# Fitting a nanobody to a surface of charges and rings

How do you grip a protein surface where charged side chains sit beside oily aromatic rings? Covering a ring releases water, which usually pays, but covering a charge takes away water that the binder must somehow replace. That is the problem posed by our target, a dinitrogenase iron-molybdenum cofactor biosynthesis domain-containing protein. Every structure and every change in binding here comes from computation, not measurement.

Here is the target: MRIAFASEDKMGLSGEVSAHFGRCPYYTFLEVEDGKVKKWEVLDNPYHGNHAPGKVPEFIHSCKADVIIAGGMGPRAIDFFDGFGIEAVTGAFGNIEDTLNAYLRGELRGAGGCHHDHPDSCGGH

And here is the starting nanobody: QLQLVESGGGLVQAGGSMRLSCAASRNIASFVVGWHRQAPGKQRELVAKIFKENTHYADSVKGRFTISRDNTKNTVYLQMNSLKVEDTAVYYCAAFDVSAGRLYWGQGTQVTVSS

Folding the sequences together gives this model.
């Protein structure tokens, strides 16, 4: 499983999750197998400072991510990730390794899954 | 507008095989097309997707399931081998028009794997 983190820095597992999925300076990609990180890499965000919708989700998809984790993302971005079949997780903050472990324990999984259609009692703000 | 119609579901014994079809009402060669499933009481999950020449599979089905397409028939297939009881779900076809940012869903087909 390949997990992308919106990142404030290039420190990998010691790095910090970014508040916004698309305006972060970097993405940290973790290869996770059996609950363990096998390897990681950090890429620059090629669209840092760009406002074109869909470009960041397409970039994340081209990097073969299964999951994207960030502090926040708008409903349009969530629709693109859903369309690409990428699980979108919001509400993350702080250290990347701690956030990964919380995700693997199921503590963050309730943040995704809403469509751009008007979801019924879904917790989308 | 795009309509997606799933077919090929039904009852199969564990260890068996089944092929699902998703027929689209128009050309979807440039779309991201995926199969999702929802078991009773569980969240819907991606099973497999195809975009251009690239395929991707959930870890739970890798090596057992194969997604393919026939663009001349506007149809995407899911070949399911070595079926397990845990594969029992409603299977949905989804097609995402990347250029328009629009996602389309089929109505689903039931797959039931009996022991």
């Amino acid at each position: 499983m390949r997990i992308a983190f919106a990142s404030e820095d290039k420190m990998g597992l010691s790095g910090e999750v970014s508040a916004h999925f698309g305006r972060c300076p970097y993405y940290t990609f973790l290869e996770v197998e059996d609950g363990k990180v096998k390897k990681w890499e950090v890429l620059d965000n090629p669209y840092h400072g760009n406002h074109a919708p869909g470009k960041v989700p397409e970039f994340i998809h081209s990097c073969k991510a299964d999951v994207i984790i960030a502090g926040g993302m708008g409903p349009r971005a969530i629709d693109f990730f859903d369309g690409f079949g990428i699980e979108a997780v919001t509400g993350a903050f702080g250290n990347i390794e701690d956030t990964l472990n919380a995700y693997l324990r199921g503590e963050l999984r309730g943040a995704g899954g809403c469509h751009h259609d008007h979801p019924d009692s879904c917790g989308g703000h | 507008q795009l309509q997606l119609v799933e077919s090929g579901g039904g009852l199969v014994q564990a260890g068996g095989s089944m092929r699902l079809s998703c027929a689209a009402s128009r050309n979807i060669a440039s779309f991201v097309v995926g199969w999702h499933r929802q078991a009773p009481g569980k969240q819907r999950e991606l099973v497999a997707k195809i975009f251009k020449e690239n395929t991707h599979y959930a870890d739970s089905v890798k090596g057992r399931f194969t997604i393919s397409r026939d663009n001349t028939k506007n149809t995407v297939y899911l070949q399911m081998n070595s079926l397990k009881v845990e594969d029992t779900a409603v299977y949905y076809c989804a097609a995402f028009d990347v250029s328009a940012g629009r996602l389309y869903w089929g109505q689903g087909t039931q797959v039931t794997v009996s022991s």

Numbering runs sequentially along each chain, not by an antibody scheme. Edits are always in the binder, whose binding loops are CDR1, CDR2 and CDR3. We compare each candidate with the working design, meaning the best one so far.

## 1. Asn54Asp

We begin in CDR2 with Asn54Asp. The starting nanobody has no reliable placement on the target, so we cannot say what Asn54 touches. The edit is predicted to improve binding, and this becomes the working design. Asp54 forms a salt bridge with target Lys64. Since the two side chains are nearly the same shape, the added charge is the likely reason.

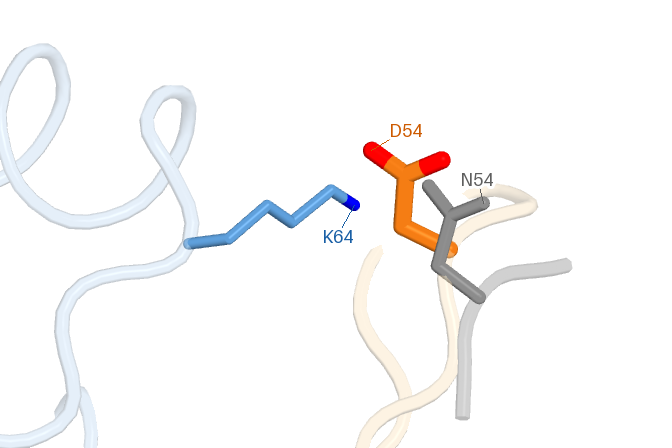
Asn54Asp beside target Lys64, with the old side chain in gray, the new one in orange and the target in blue. The close-ups each come from a single predicted structure, whose polar contacts are dashed; the discussion ignores those that don't recur across predictions.

## 2. Ala100Trp

In CDR3, Ala100Trp enlarges a residue that just brushes target Arg76. This is predicted to impair binding severely, so alanine stays. The candidate has no dependable position on the target, perhaps because the loop cannot accommodate so large a ring.

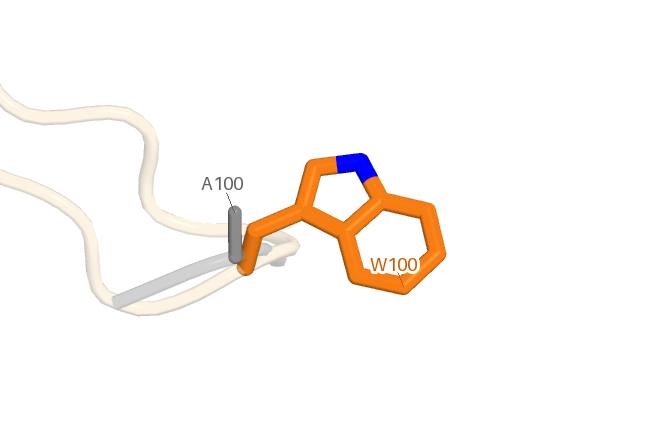
Ala100Trp, with no target residue near enough to draw.

## 3. Gly101Asp

Next door, Gly101Asp replaces a glycine that grazes target Arg76 and Phe80. Predicted binding is greatly impaired, and we keep glycine. No clear complex emerges. You might expect an acid to pair with the arginine, but it may instead lose its water against the phenylalanine.

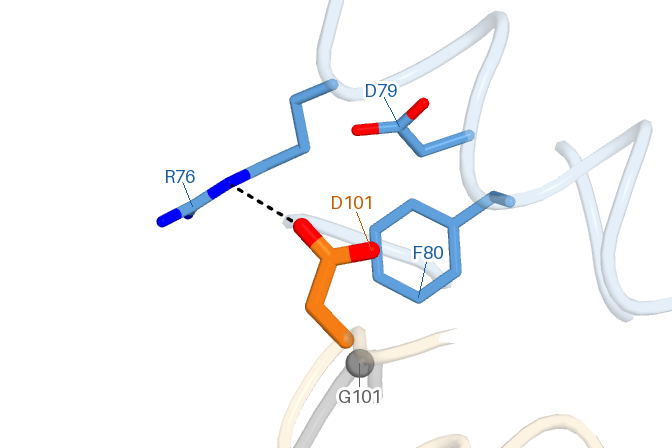
Gly101Asp with target Arg76, Asp79 and Phe80.

## 4. His56Gln

Back in CDR2, His56Gln changes a residue that hydrogen-bonds to target Asp66. The edit is predicted to improve binding greatly, and we carry it forward.

Gln56 hydrogen-bonds to the backbone of target His61 and rests against target Lys64. The nanobody also shifts, and its Lys49 and Asp54 both gain hydrogen bonds to that same histidine. The flexible amide probably lets the whole loop seat better, so the benefit reaches beyond the edited residue.

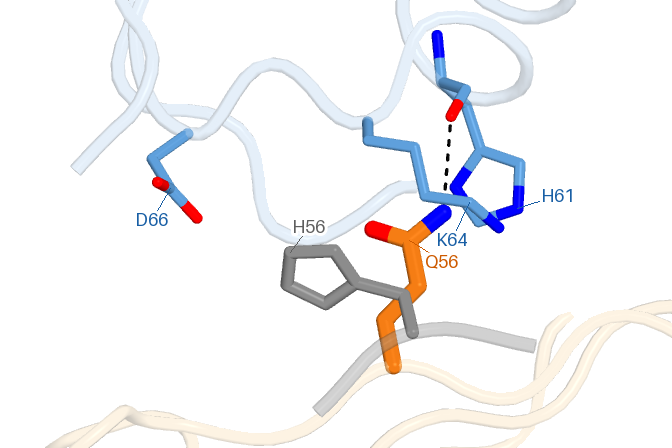
His56Gln with target His61, Lys64 and Asp66.

## 5. Leu103Gln

Leu103Gln puts an amide into CDR3, where leucine lightly touches target Asp82 and Gly83. It is predicted to impair binding sharply, and leucine stays. Gln103 only skims Gly83. Farther off, binder Lys49 and Asp54 lose their hydrogen bonds to target His61, and Lys49 now lies against target Phe84. A change in one loop seems to unsettle another.

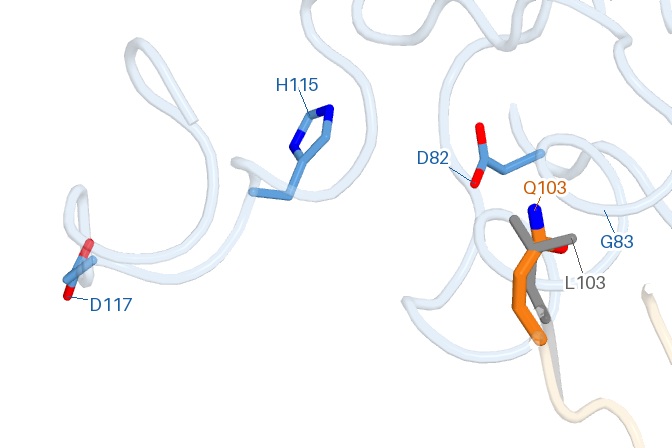
Leu103Gln with target Asp82, Gly83, His115 and Asp117.

## 6. Gly101Ile and Tyr104Asn

Now we have two CDR3 edits, Gly101Ile and Tyr104Asn. The glycine scarcely reaches target Phe80, and the tyrosine has no lasting contact. Together they are predicted to improve binding, and both join the working design.

Ile101 lies against target Arg76 and Phe80, while Asn104 finds no steady partner and binder Val98 loses its contact with target Phe84. Covering the ring and the arginine's hydrocarbon stem is a plausible gain, but we cannot divide the credit between the edits.

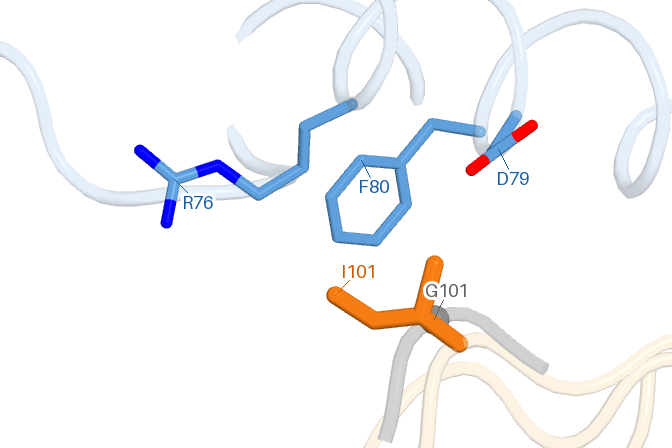
Gly101Ile with target Arg76, Asp79 and Phe80.

## 7. Phe96Leu and Leu103Ile

This candidate combines Phe96Leu and Leu103Ile in CDR3. Phe96 nestles against target Phe80, Gly83 and Phe84, and Leu103 now rests on target Asp82 and Gly83. The pair is predicted to impair binding heavily, and we take neither. The nanobody cannot be placed with confidence. Both replacements are hydrophobic, which suggests that shape matters too.

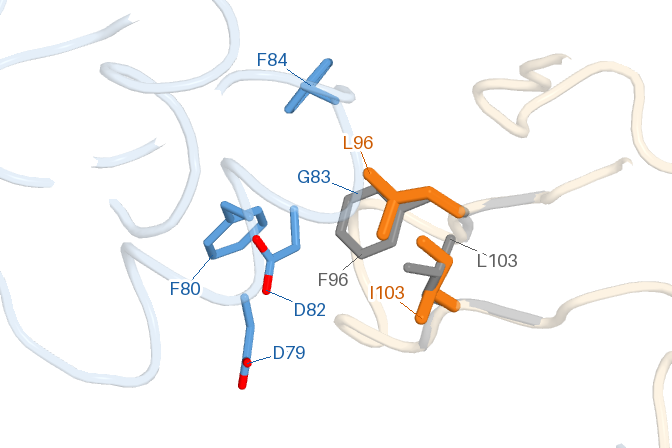
Phe96Leu and Leu103Ile laid onto the working design's pose, with target Asp79, Phe80, Asp82, Gly83 and Phe84.

## 8. Lys52Tyr and Leu103Asn

Lys52Tyr replaces a CDR2 lysine salt-bridged to target Glu58, while Leu103Asn replaces the leucine lying over target Asp82 and Gly83. Computed binding is badly impaired, so the working design stands. We get no trustworthy arrangement to inspect. Losing the charge pair, the nonpolar contact or both could be responsible.

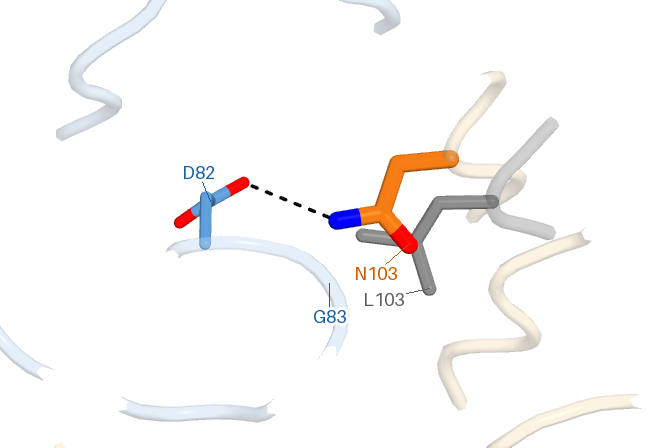
Leu103Asn with target Asp82 and Gly83.

## 9. Phe96Leu

Here Phe96Leu comes alone, removing the ring that meets target Phe80, Gly83 and Phe84. It is predicted to impair binding severely, and we keep the ring. The complex is again unresolved, so this edit suffices for a loss like candidate 7's. Leucine probably cannot cover the patch as a broad, flat ring does.

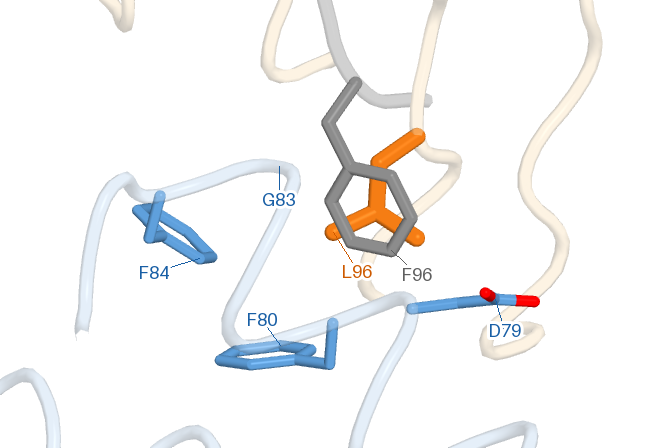
Phe96Leu with target Asp79, Phe80, Gly83 and Phe84.

## 10. Val32Ile and Asp54Ser

Val32Ile enlarges a CDR1 residue touching target Phe84, and Asp54Ser removes the acid that bonds to target His61 and Lys64. This candidate is predicted to impair binding greatly and is set aside. It has no reliable binding geometry. The missing charge is a reasonable suspect, although crowding by isoleucine could contribute.

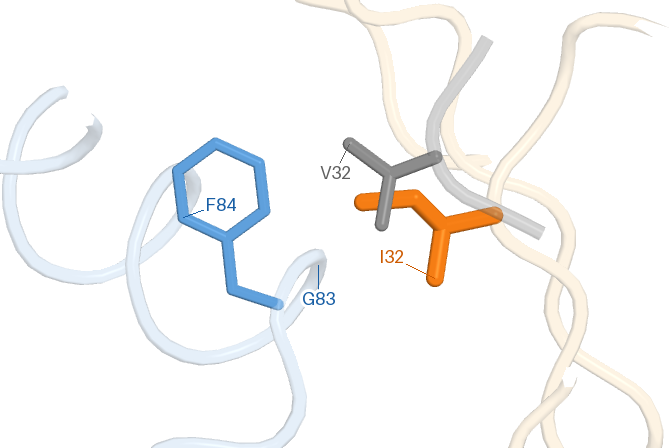
Val32Ile with target Gly83 and Phe84.

## 11. Asp54Ala

Asp54Ala trims that same acid, with its hydrogen bond to target His61 and salt bridge to target Lys64, down to a methyl group. Predicted binding is strongly impaired, and aspartate remains.

Ala54 holds no steady contact, and the nanobody moves. Its Gln56 gains a hydrogen bond to target Asp66, but its Lys49 stops packing against target His61, and its Phe51 leaves target Glu58 and Phe84. The acid appears to hold its neighbours in register.

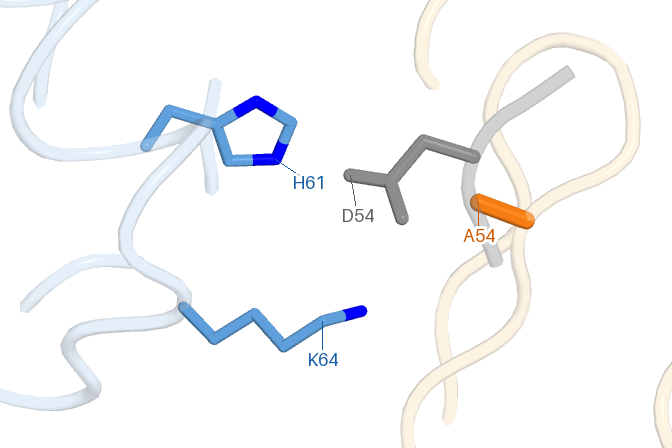
Asp54Ala with target His61 and Lys64.

## 12. Phe96Met

Phe96Met offers target Phe80, Gly83 and Phe84 a flexible, sulfur-containing chain in place of the ring they touch. The edit is predicted to impair binding by a wide margin and is dropped. No convincing placement results. Apparently even an adaptable hydrophobic chain cannot stand in for the aromatic face.

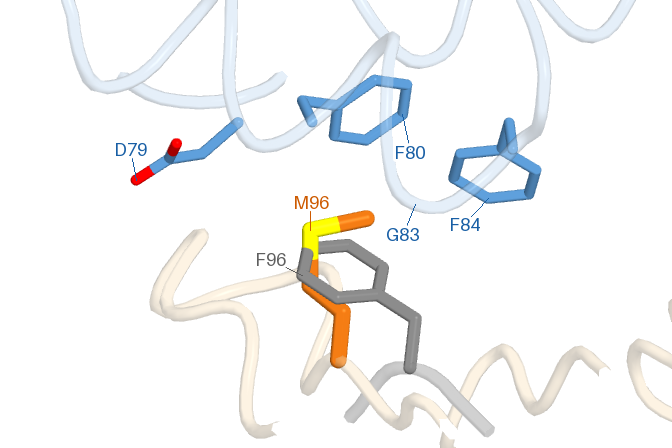
Phe96Met with target Asp79, Phe80, Gly83 and Phe84.

## 13. Leu103Arg

Leu103Arg brings a positive charge to where leucine covers target Asp82 and Gly83. It is predicted to impair binding, so we retain leucine.

Yet Arg103 lies against Asp82, forms a salt bridge with it and hydrogen-bonds to its backbone. Meanwhile, binder Val98 gains contact with target Phe80, but binder Phe96 parts from target Phe84. The new polar bonds may not repay that lost ring contact and the cost of dehydrating the charges.

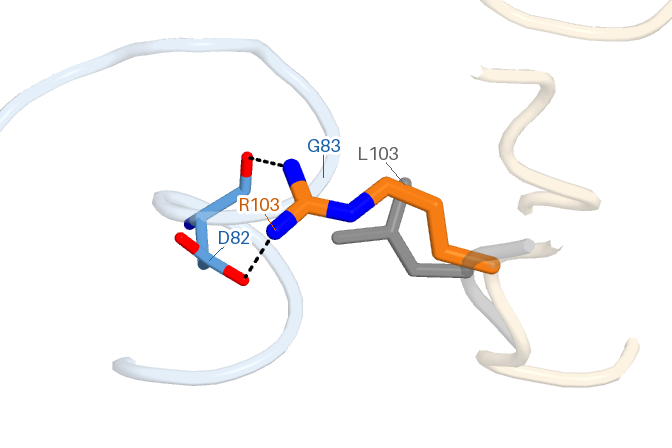
Leu103Arg with target Asp82 and Gly83.

## 14. Phe51Glu and Phe96Leu

Phe51Glu and Phe96Leu replace two rings. Phe51, in CDR2, contacts target Glu58, His61 and Phe84, while Phe96 contacts target Phe80, Gly83 and Phe84. Modelled binding is severely impaired, and both rings stay. The docking is uncertain. Glu51 might be repelled by target Glu58, but Phe96Leu alone already brings a large loss, so we cannot judge the glutamate separately.

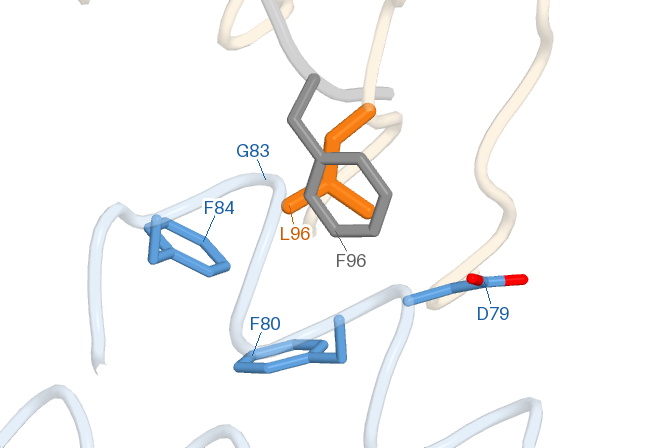
Phe96Leu with target Asp79, Phe80, Gly83 and Phe84.

## 15. Phe96Gln

With Phe96Gln, an amide replaces the ring lying against target Phe80, Gly83 and Phe84. This is predicted to impair binding greatly, leaving the working design unchanged. As with leucine and methionine, no well-defined complex appears. Polar or not, all three lack the ring, which is the likely common cause.

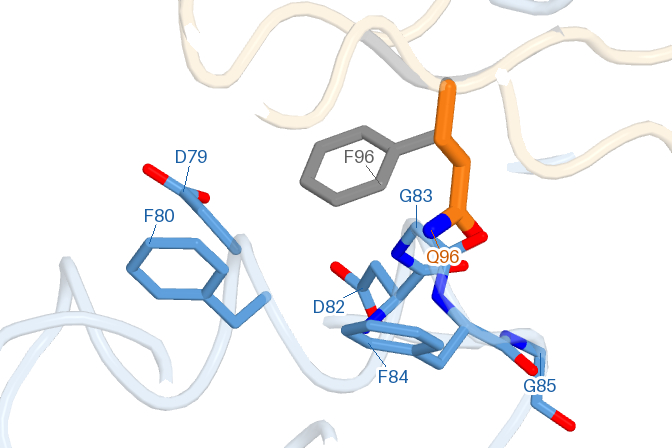
Phe96Gln laid onto the working design's pose, with target Asp79, Phe80, Asp82, Gly83, Phe84 and Gly85.

## 16. Asp54Gly

Asp54Gly removes the entire side chain that links to target His61 and Lys64. It is predicted to impair binding, and we keep the acid.

Gly54 has no stable partner. The nanobody shifts, and its Lys49 and Phe51 lose the same packing as with alanine, again pointing to aspartate as an anchor. Binder Val98 gains contact with target Phe84, though the contacts do not settle why glycine costs less than alanine.

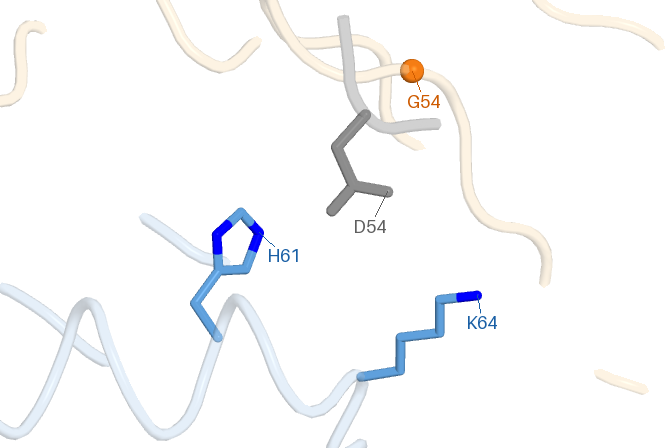
Asp54Gly with target His61 and Lys64.

## 17. Lys49Tyr

Lys49Tyr alters a CDR2 lysine that leans on target His61 and hydrogen-bonds both to it and to the backbone of target Phe84. The edit is predicted to impair binding drastically, and lysine stays. We cannot locate the nanobody reliably. A rigid phenol probably cannot bridge those partners as a slender, flexible amine does.

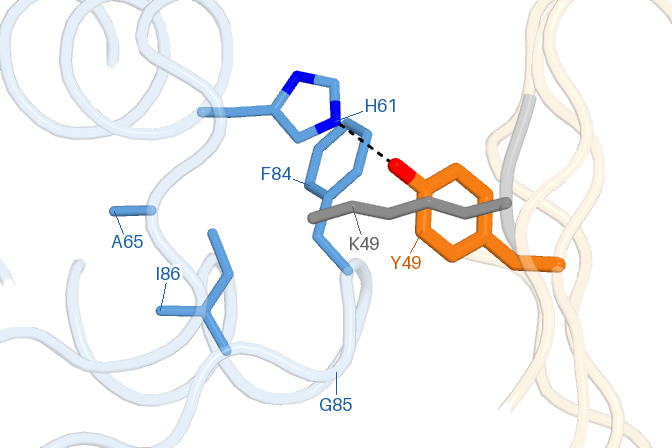
Lys49Tyr with target His61, Ala65, Phe84, Gly85 and Ile86.

## 18. Leu103Ile

Leu103Ile, now alone, moves a methyl branch within the side chain resting on target Asp82 and Gly83. Predicted binding is greatly impaired, so leucine remains. Ile103 makes no lasting contact, although binder Val98 picks up target Phe84. Branching next to the backbone may keep the side chain from lying along the target's helix.

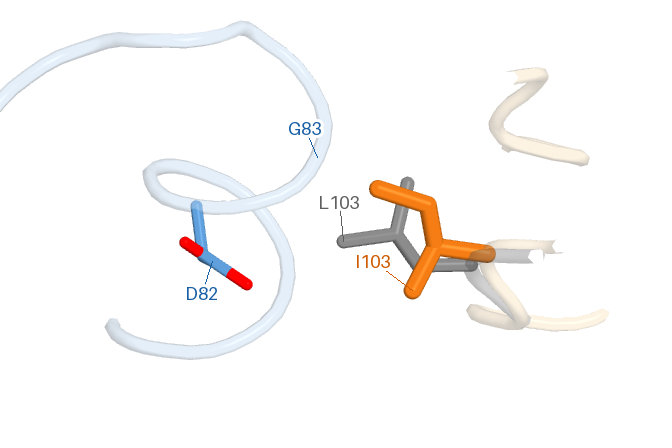
Leu103Ile with target Asp82 and Gly83.

## 19. Lys49Thr and Ile101Val

Lys49Thr and Ile101Val shorten two side chains: the lysine bridging target His61 and Phe84, and the isoleucine covering target Arg76 and Phe80. The pair is predicted to impair binding severely, and neither is kept.

Thr49 retains only a hydrogen bond to His61, and Val101 reaches only Phe80. The nanobody slides, making new contacts with target Ser62, Lys64 and Ala65. However, its Asp54 loses both its hydrogen bond and its salt bridge, and its Phe51 leaves target His61. Lost reach at either position could explain this.

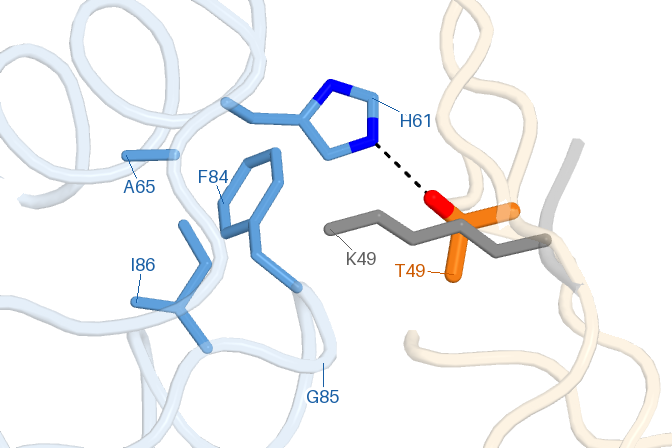
Lys49Thr with target His61, Ala65, Phe84, Gly85 and Ile86.

## What this target wants from a binder

The best design overall is candidate 6, carrying Asn54Asp, His56Gln, Gly101Ile and Tyr104Asn. It is predicted to bind far better than the start, with a confidently modelled interface.

Here is its sequence: QLQLVESGGGLVQAGGSMRLSCAASRNIASFVVGWHRQAPGKQRELVAKIFKEDTQYADSVKGRFTISRDNTKNTVYLQMNSLKVEDTAVYYCAAFDVSAIRLNWGQGTQVTVSS

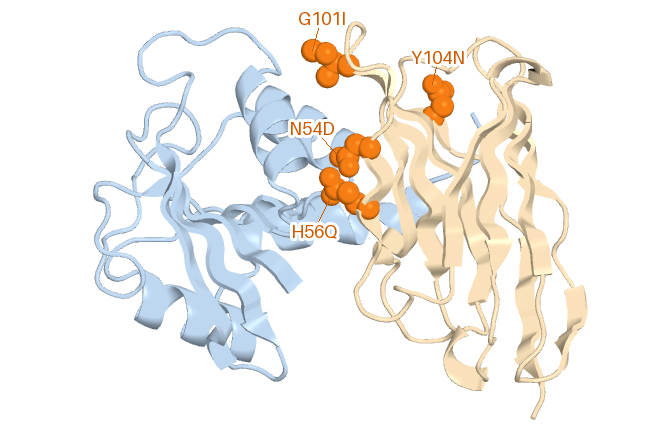
The whole final complex, with the target in pale blue, the binder in pale orange and the side chains that differ from the start as orange spheres.

So, back to our charges and rings. In CDR2, the predictions favor well-placed polar groups: aspartate at 54 for target His61 and Lys64, glutamine at 56 for the His61 backbone, and a long lysine at 49 bridging target His61 and the Phe84 backbone. Binder Lys52 pairs with target Glu58, and binder Phe51 and Val32 help cover target Phe84, although none of these three is edited alone. In the binder's framework, Leu46 touches target Gly85 and Asp59 hydrogen-bonds to the backbone of target Met1, and both remain untested.

In CDR3, the predictions favor nonpolar side chains of particular shapes: phenylalanine at 96 against target Phe80, Gly83 and Phe84, leucine at 103 over target Asp82 and Gly83, and probably isoleucine at 101 across target Arg76 and Phe80.

They argue against removing the binder's charge at 54 or its ring at 96, and against tyrosine at 49, tryptophan at 100 or aspartate at 101. At 103, even an isomer or a new salt bridge falls short of leucine. On this surface, the predictions favor edits that let both loops stay seated together.